How does a nanobody grip a surface where greasy side chains lie among charges and exposed backbone? It must cover the nonpolar patches without leaving polar groups stranded. That is the problem posed by this target, the mRNA-degrading endonuclease toxin of a MazEF toxin-antitoxin module from Thermomonosporaceae.

Target: MRRGEIWRIKGPLRREHIVLVVGSDALAKMYPTVQVVPIFDPGTARDTLVTVTLPDKPRAGVALVPGVHPVRREDAPLERLGQVDADVMDRVDIALRAVFDL

Starting nanobody: QVQLQESGGGLVQPGGSLTLSCAASGYDDNNIAIGWFRQAPGKENEGVAAILISSGVTTYADSVKGRFTISRDNAKDTVYLRMNSLKPEDTAIYYCASLHVDYEENKLYHYWGQGTQVTVSS

This is the structural model for those sequences.
């Protein structure tokens, strides 16, 4: 799981989830977990300052940046769905700085 | 059910100030953020400012940074948008909105207020 990738993952007691990898690749080599942001269906939600609407490819949805959390790299991954572009990651970075009050 | 009611809109001269209020009720534990959006004539709806419910951290659109301040009074369940140094391009309908997550349905929801008009004109 590398930064900017979209993955389908499985929790121990949960259904499959779709996530965007946001954690540093360098830190991911040092630790068993990597930081990810959950991807949701938009429902009735609109674009916000803390969400990032993803392009249709590789996987449409809305990244909820305040939901950033660690996942275990060896246990969680099921399928790599693709990579988002740098402009998407730039928007995610802006929202991450806001979430962490940086 | 979340209910949002905006107030404080009006007509103001360029360079003036205005404070919007959003009274909110019916919050639940799934409320992630509350904030302000605006829609100017002929333009898309855009996010203006947001505050995260759990941390109190604030964020702003680049176009309003340094001029607008969002704050929240938890005791009154009220969110404010203080707008300073107003420009004609700030003219829009301003909406209060809250963002909620449904983890079981894997969906995001907004609840919206009715909107309040802000007009910046000589």
């Amino acid at each position: 799981m590398r930064r900017g990738e979209i993955w389908r993952i499985k929790g121990p007691l949960r259904r499959e989830h779709i996530v965007l990898v946001v954690g540093s690749d360098a830190l991911a080599k040092m630790y068993p977990t990597v930081q990810v942001v959950p991807i949701f269906d938009p429902g009735t939600a609109r674009d916000t300052l803390v969400t990032v609407t993803l392009p249709d490819k590789p996987r449409a949805g809305v990244a909820l940046v305040p939901g950033v959390h660690p996942v275990r790299r060896e246990d969680a991954p099921l399928e790599r769905l693709g990579q988002v572009d740098a402009d998407v990651m730039d928007r995610v970075d802006i929202a991450l700085r806001a979430v962490f009050d940086l | 059910q979340v209910q949002l009611q905006e107030s404080g809109g009006g007509l103001v001269q360029p360079g003036g100030s205005l404070t919007l209020s959003c009274a909110a009720s019916g919050y639940d534990d799934n409320n992630i953020a509350i904030g302000w959006f605006r829609q100017a004539p002929g333009k898309e709806n855009e996010g203006v400012a947001a505050i995260l419910i759990s941390s109190g951290v604030t964020t702003y659109a680049d176009s309003v940074k340094g001029r607008f301040t969002i704050s929240r009074d938890n005791a009154k369940d009220t969110v404010y948008l203080r707008m300073n140094s107003l420009k004609p391009e700030d003219t829009a309908i301003y909406y209060c909105a809250s963002l909620h997550v449904d983890y079981e349905e894997n969906k995001l929801y907004h609840y919206w207020g009715q909107g309040t008009q802000v007009t910046v004109s000589s």

The structures here are computed, so every effect on binding is a prediction, not a measurement. Numbering is sequential along each chain, not by an antibody scheme. Edited residues always belong to the binder.

Problem: What comes of aspartate in place of Val57 in CDR2 and phenylalanine in place of Leu108 in CDR3? Val57 grazes target Val99, while Leu108 rests against target Phe40, Val62 and Leu64.

Solution: The design comes out behind in the prediction, so the start is retained. No reliable bound structure emerges to show which edit is responsible.

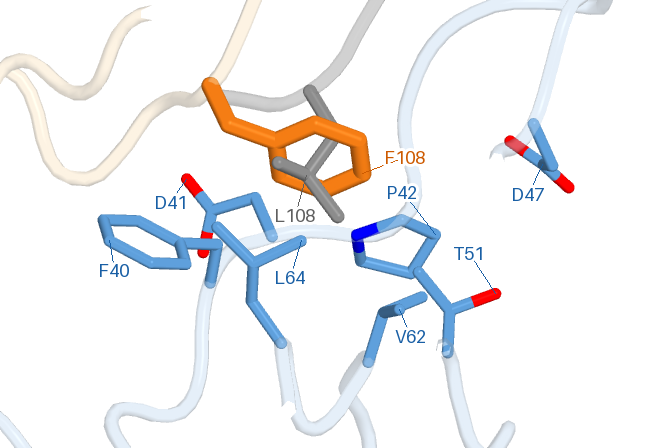
Phenylalanine (orange) in place of Leu108 (gray), with target residues including Phe40, Val62 and Leu64 (blue). Only one of the repeated predictions is pictured each time, with dashes for its possible hydrogen bonds; some don't hold up in repeat predictions, and the text doesn't count them.

Problem: What about threonine in place of Val57, beside target Val99, and glutamine in place of His110 in CDR3? His110 contacts target Ala45, Arg46 and Thr48, and hydrogen-bonds to Thr44 and the Arg46 backbone.

Solution: The predicted effect is positive, making this the best design so far. Thr57 meets target Asp101, plausibly a better neighbor for a hydroxyl than for a methyl. Gln110 keeps the Ala45 contact and Arg46 bond, although binder Leu108 loses two backbone hydrogen bonds.

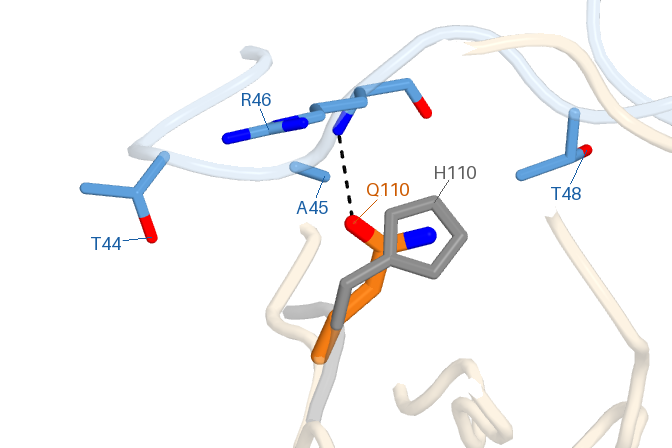
Glutamine in place of His110, with target Thr44, Ala45, Arg46 and Thr48.

Problem: How does CDR3 fare with aspartate in place of Tyr103 and arginine in place of Lys107? The old residues touch target Phe40 and Asp41, respectively.

Solution: The prediction is essentially unchanged, and neither edit is kept. Both new residues only skim the target, suggesting that the tyrosine's contact is dispensable here.

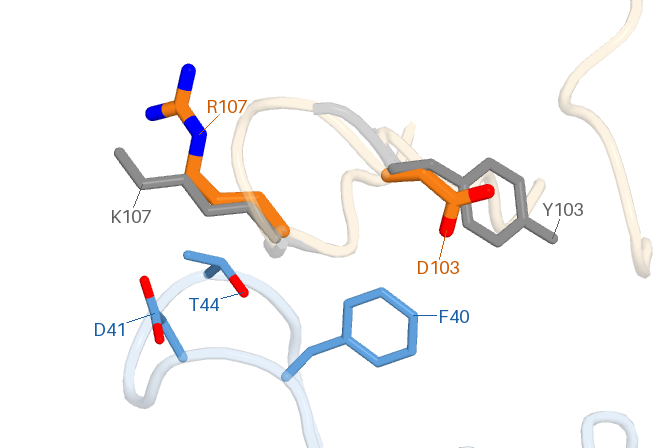
Aspartate in place of Tyr103 and arginine in place of Lys107, with target Phe40 and Asp41.

Problem: What if arginine in place of Lys107, which touches target Asp41, accompanies arginine in place of Glu105, a CDR3 residue with no steady contact?

Solution: This design is more likely to bind, by the model, and both edits carry forward. The arginines merely brush target Asp41, while binder Asn106 gains a hydrogen bond to it and some backbone bonds disappear. Reversing the charge at 105 may suit this acidic neighbor.

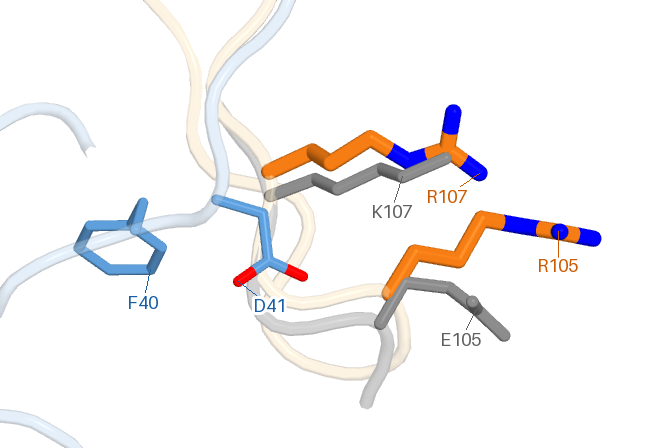
Arginines in place of Glu105 and Lys107, with target Phe40 and Asp41.

Problem: What follows from tyrosine in place of Leu99 and alanine in place of Asn106, both in CDR3? Leu99 lightly touches target Thr48, Val50, Thr51 and Leu64. Asn106 contacts target Phe40 and bonds to Asp41.

Solution: The predicted effect is strongly negative, with no dependable placement of the binder. Tyrosine may crowd the interface, and alanine cannot form a side-chain hydrogen bond.

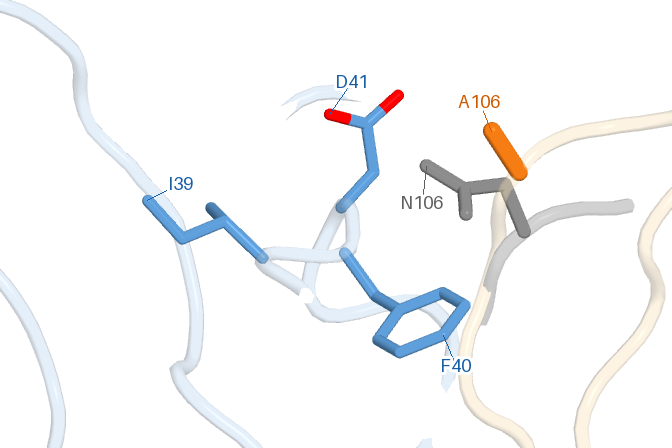
Alanine in place of Asn106, with target Ile39, Phe40 and Asp41.

Problem: What does histidine in place of Gln110 do alone? The glutamine lies against target Ala45 and Arg46, bonding to the latter's backbone.

Solution: The reversion comes out behind in the prediction. Histidine keeps both contacts but lacks the bond it made in the starting design, so flexible glutamine may form that bond more readily.

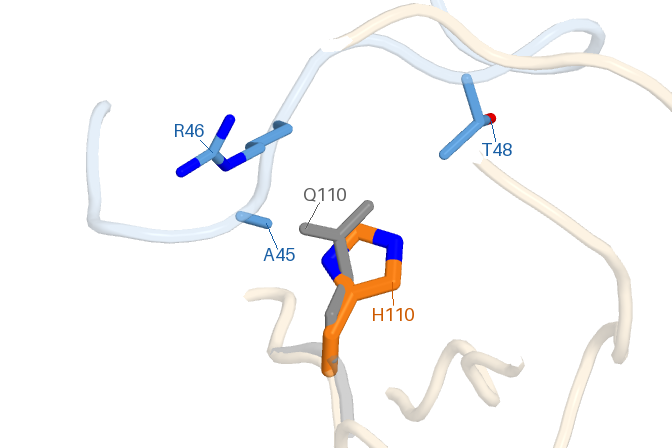
Histidine in place of Gln110, with target Ala45, Arg46 and Thr48.

Problem: How about lysine in place of Thr57, which touches target Asp101, with tyrosine in place of Leu99, loosely surrounded by target Thr48, Val50, Thr51 and Leu64?

Solution: The design is far less likely to bind, by the model, and its bound arrangement is uncertain. Both Tyr99 designs behave this way, casting suspicion on the ring, though neither isolates it.

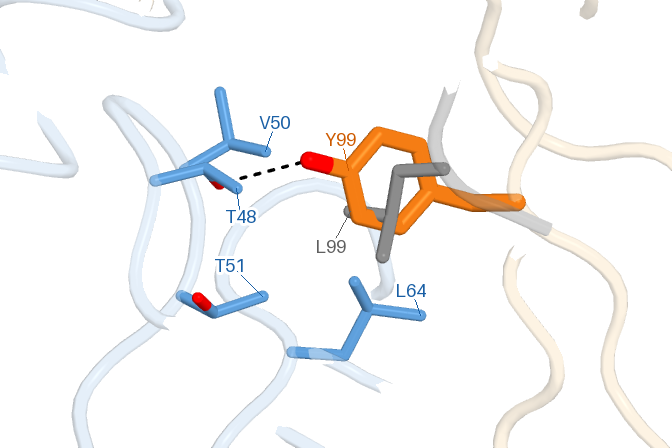
Tyrosine in place of Leu99, with target Thr48, Val50, Thr51 and Leu64.

Problem: What happens with only tryptophan in place of Leu108, which sits among target Phe40, Val62 and Leu64?

Solution: It falls far behind in the prediction. There is no trustworthy complex to inspect, but the indole is probably too large for this hydrophobic patch.

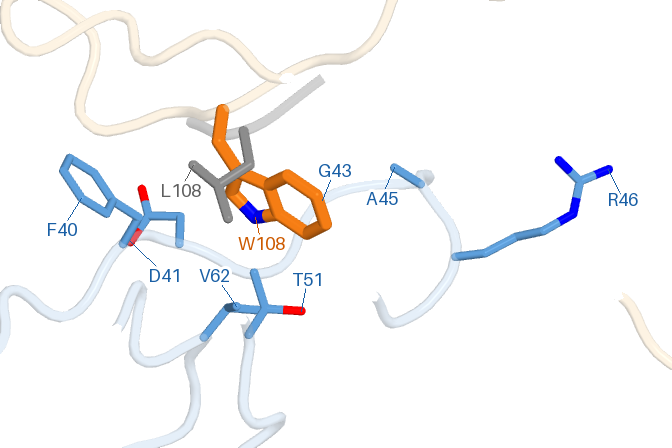
Tryptophan in place of Leu108, with target Phe40, Ala45 and Val62.

Problem: Thr59 in CDR2 contacts target Leu49 and Ala98. What is the effect of tyrosine in place of Thr59?

Solution: The predicted effect is negative. Tyrosine leaves Leu49 and reaches target Val50, Pro66 and Val99, while binder Ile32, Leu52 and Thr57 each lose a contact. The ring may push its neighbors away from the target.

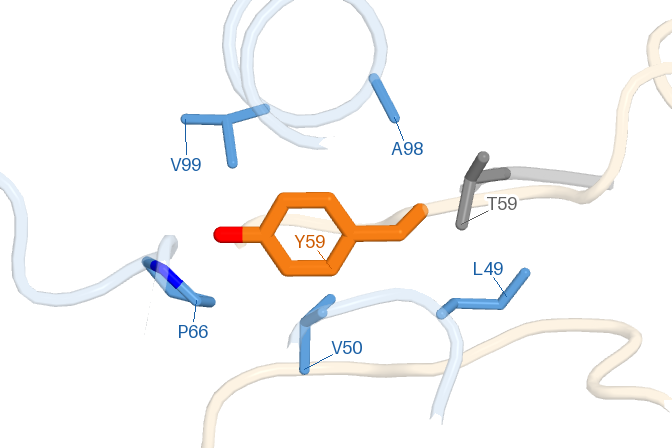
Tyrosine in place of Thr59, with target Leu49, Val50, Pro66 and Ala98.

Problem: What if tyrosine in place of Thr59 comes with glutamate in place of Gln110? The threonine touches target Leu49 and Ala98, the glutamine Ala45 and Arg46.

Solution: The pair comes out far behind in the prediction. The same neighboring contacts vanish, while Glu110 preserves glutamine's contacts and bond. Glutamate appears to add a penalty that the contacts do not explain.

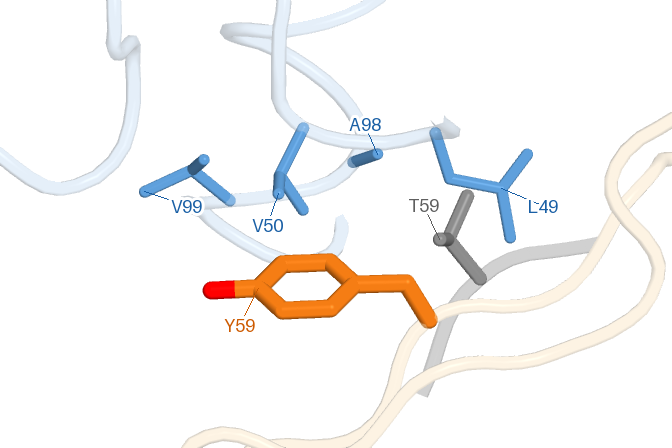
Tyrosine in place of Thr59, with target Leu49, Val50, Ala98 and Val99.

Problem: How do tyrosine in place of Thr58 in CDR2 and isoleucine in place of Leu108 fare? Thr58 grazes target Ala98, and Leu108 contacts target Phe40, Val62 and Leu64.

Solution: The design is much less likely to bind, by the model. Ile108 keeps leucine's partners and adds target Ala45, while Tyr58 only brushes target Asp101. Binder Ile32, Thr57 and Thr59 lose contacts, suggesting a shift that either edit could cause.

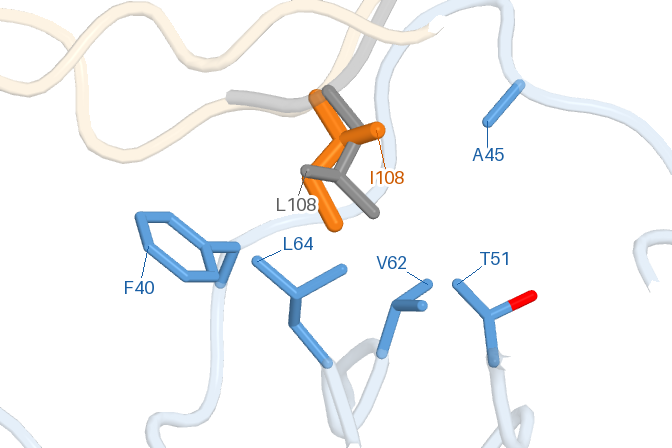
Isoleucine in place of Leu108, with target Phe40, Ala45, Val62 and Leu64.

Problem: What about tyrosine in place of Asn106 and tryptophan in place of Arg107? Asn106 lies against target Phe40 and Asp41, which Arg107 only skims.

Solution: The predicted effect is negative. Tyr106 bonds to target His17, and Trp107 contacts target Asp41 and Gly43. These gains may not repay losing asparagine's side-chain bond and a positive charge near Asp41.

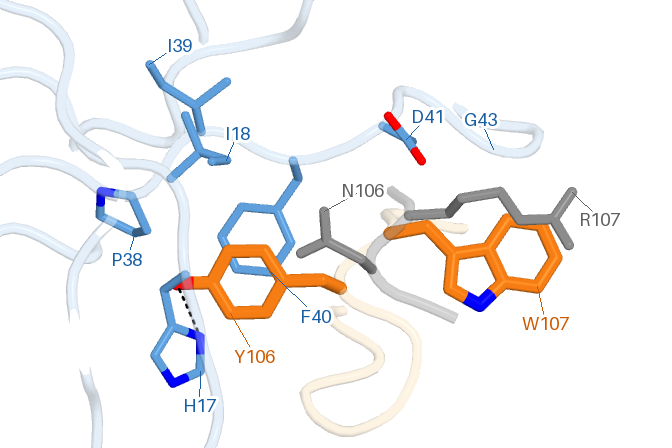
Tyrosine in place of Asn106 and tryptophan in place of Arg107, with target His17, Phe40 and Asp41.

Problem: At the same spot beside target Phe40 and Asp41, what do lysine in place of Asn106 and phenylalanine in place of Arg107 do?

Solution: They come out behind in the prediction. Lys106 bonds to the backbone of target Glu16, but some CDR1 and CDR2 contacts are lost. Phe107 meets target Asp41, probably a poor partner for a nonpolar ring.

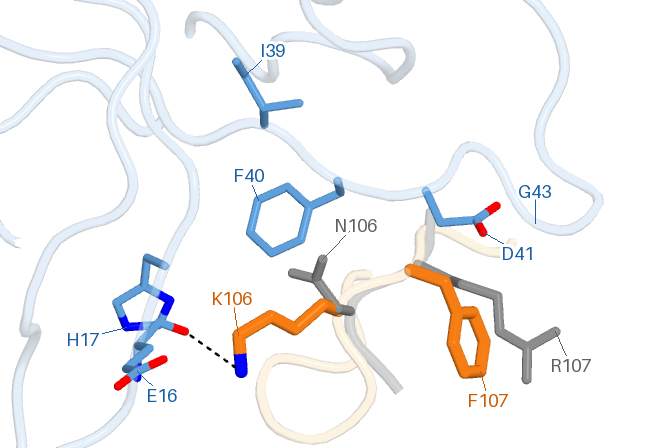
Lysine in place of Asn106 and phenylalanine in place of Arg107, with target Glu16, Phe40 and Asp41.

Problem: What results from leucine in place of Asn31 in CDR1 and tyrosine in place of Gln110? Asn31 has no steady partner, while Gln110 bonds to the backbone of target Arg46.

Solution: The design is less likely to bind, by the model. Leu31 finds no partner either, and Tyr110 moves to target Thr48. The lost hydrogen bond is a plausible cost.

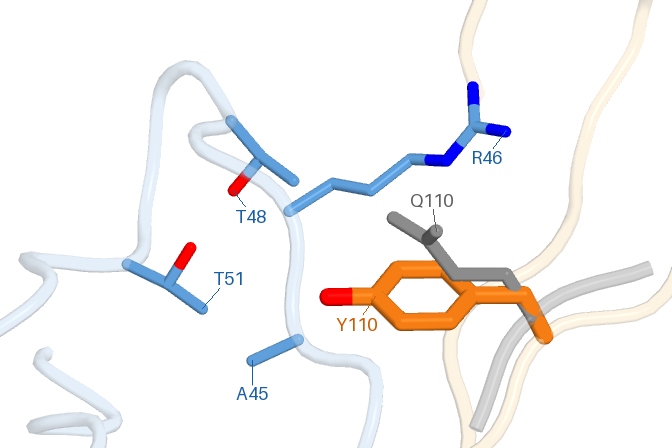
Tyrosine in place of Gln110, with target Ala45, Arg46 and Thr48.

Problem: How about glutamate in place of Tyr103, which touches target Phe40, with histidine in place of Gln110, which touches target Ala45 and Arg46?

Solution: The predicted effect is negative. Glu103 just grazes target Arg15, and His110 retains only Ala45. Histidine is unfavorable alone, so it could account for the result.

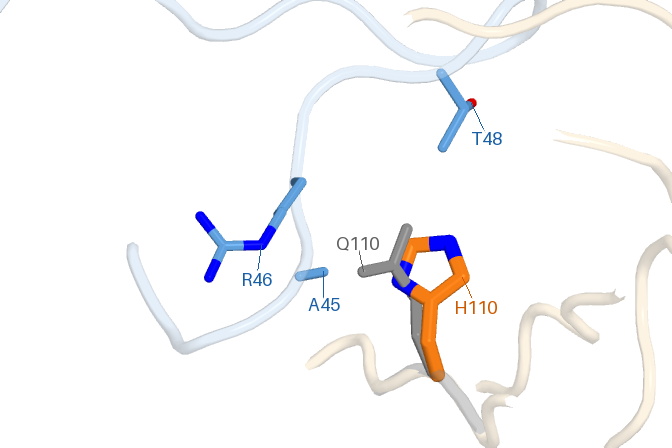
Histidine in place of Gln110, with target Ala45, Arg46 and Thr48.

Problem: Asn106 contacts target Phe40 and hydrogen-bonds to Asp41. What does tryptophan in place of Asn106 do?

Solution: It comes out ahead in the prediction and becomes the best design so far. Trp106 gives up the Asp41 bonds, spreads across target His17, Pro38 and Phe40, and bonds to the Ile39 backbone. Binder Val101 and Leu108 also gain contacts. The broad indole probably covers this strand surface well enough to repay the lost bonds.

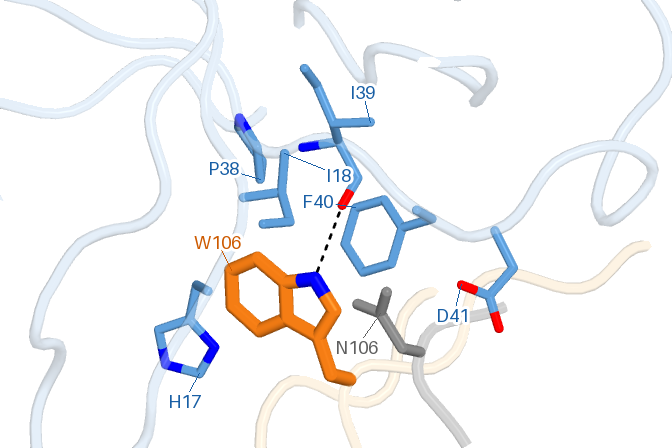
Tryptophan in place of Asn106, with target His17, Pro38, Ile39 and Phe40.

Problem: What follows from phenylalanine in place of both Thr57 and Trp106? The threonine touches target Asp101, the tryptophan His17, Pro38, Ile39 and Phe40.

Solution: The predicted effect is strongly negative. Phe57 adds target Ala98 and Val99, and binder Arg107 gains a salt bridge to target Asp41. However, Phe106 loses Pro38 and the Ile39 bond, and binder Leu52, Val101 and Tyr103 lose contacts. Either edit could be responsible.

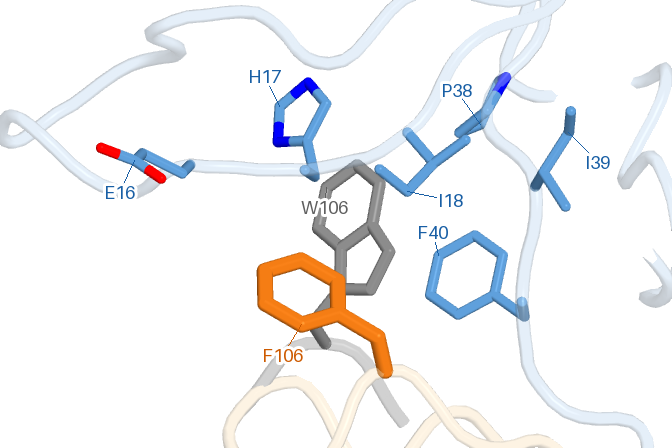
Phenylalanine in place of Trp106, with target His17, Pro38, Ile39 and Phe40.

The overall best design carries Thr57, Arg105, Trp106, Arg107 and Gln110. It is far more likely to bind than the start, by the model, and its interface is predicted with confidence.

Final nanobody: QVQLQESGGGLVQPGGSLTLSCAASGYDDNNIAIGWFRQAPGKENEGVAAILISSGTTTYADSVKGRFTISRDNAKDTVYLRMNSLKPEDTAIYYCASLHVDYERWRLYQYWGQGTQVTVSS

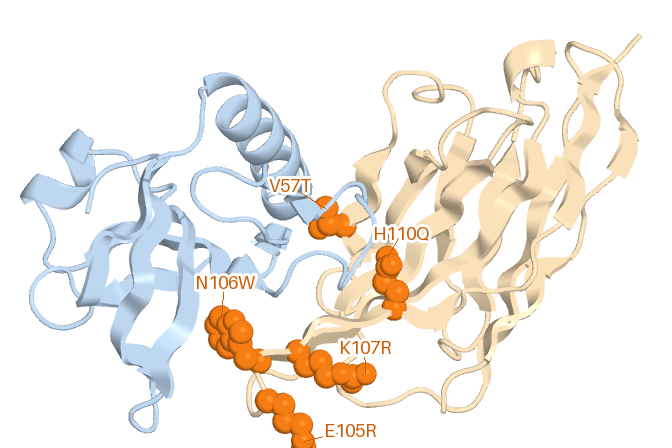
The final complex, with the target pale blue, the binder pale orange and side chains that differ from the start as orange spheres.

What does this target want from a binder? The predictions favor a CDR3 that surrounds target Phe40, with leucine at 108 against target Val62 and Leu64, and tryptophan at 106 reaching target His17 and Pro38. They favor neutral glutamine at 110, bonding to the backbone of target Arg46. Arginines at 105 and 107 are favored as a pair near target Asp41, and small threonines at 57 and 59 appear to suit CDR2.

The predictions discourage tryptophan at 108, tyrosine at 59, and histidine or glutamate at 110. Tyrosine at 99 and aromatic rings at 107 are also suspect, though they appear only alongside other edits. A new contact is worth judging by what the rest of the interface gives up for it.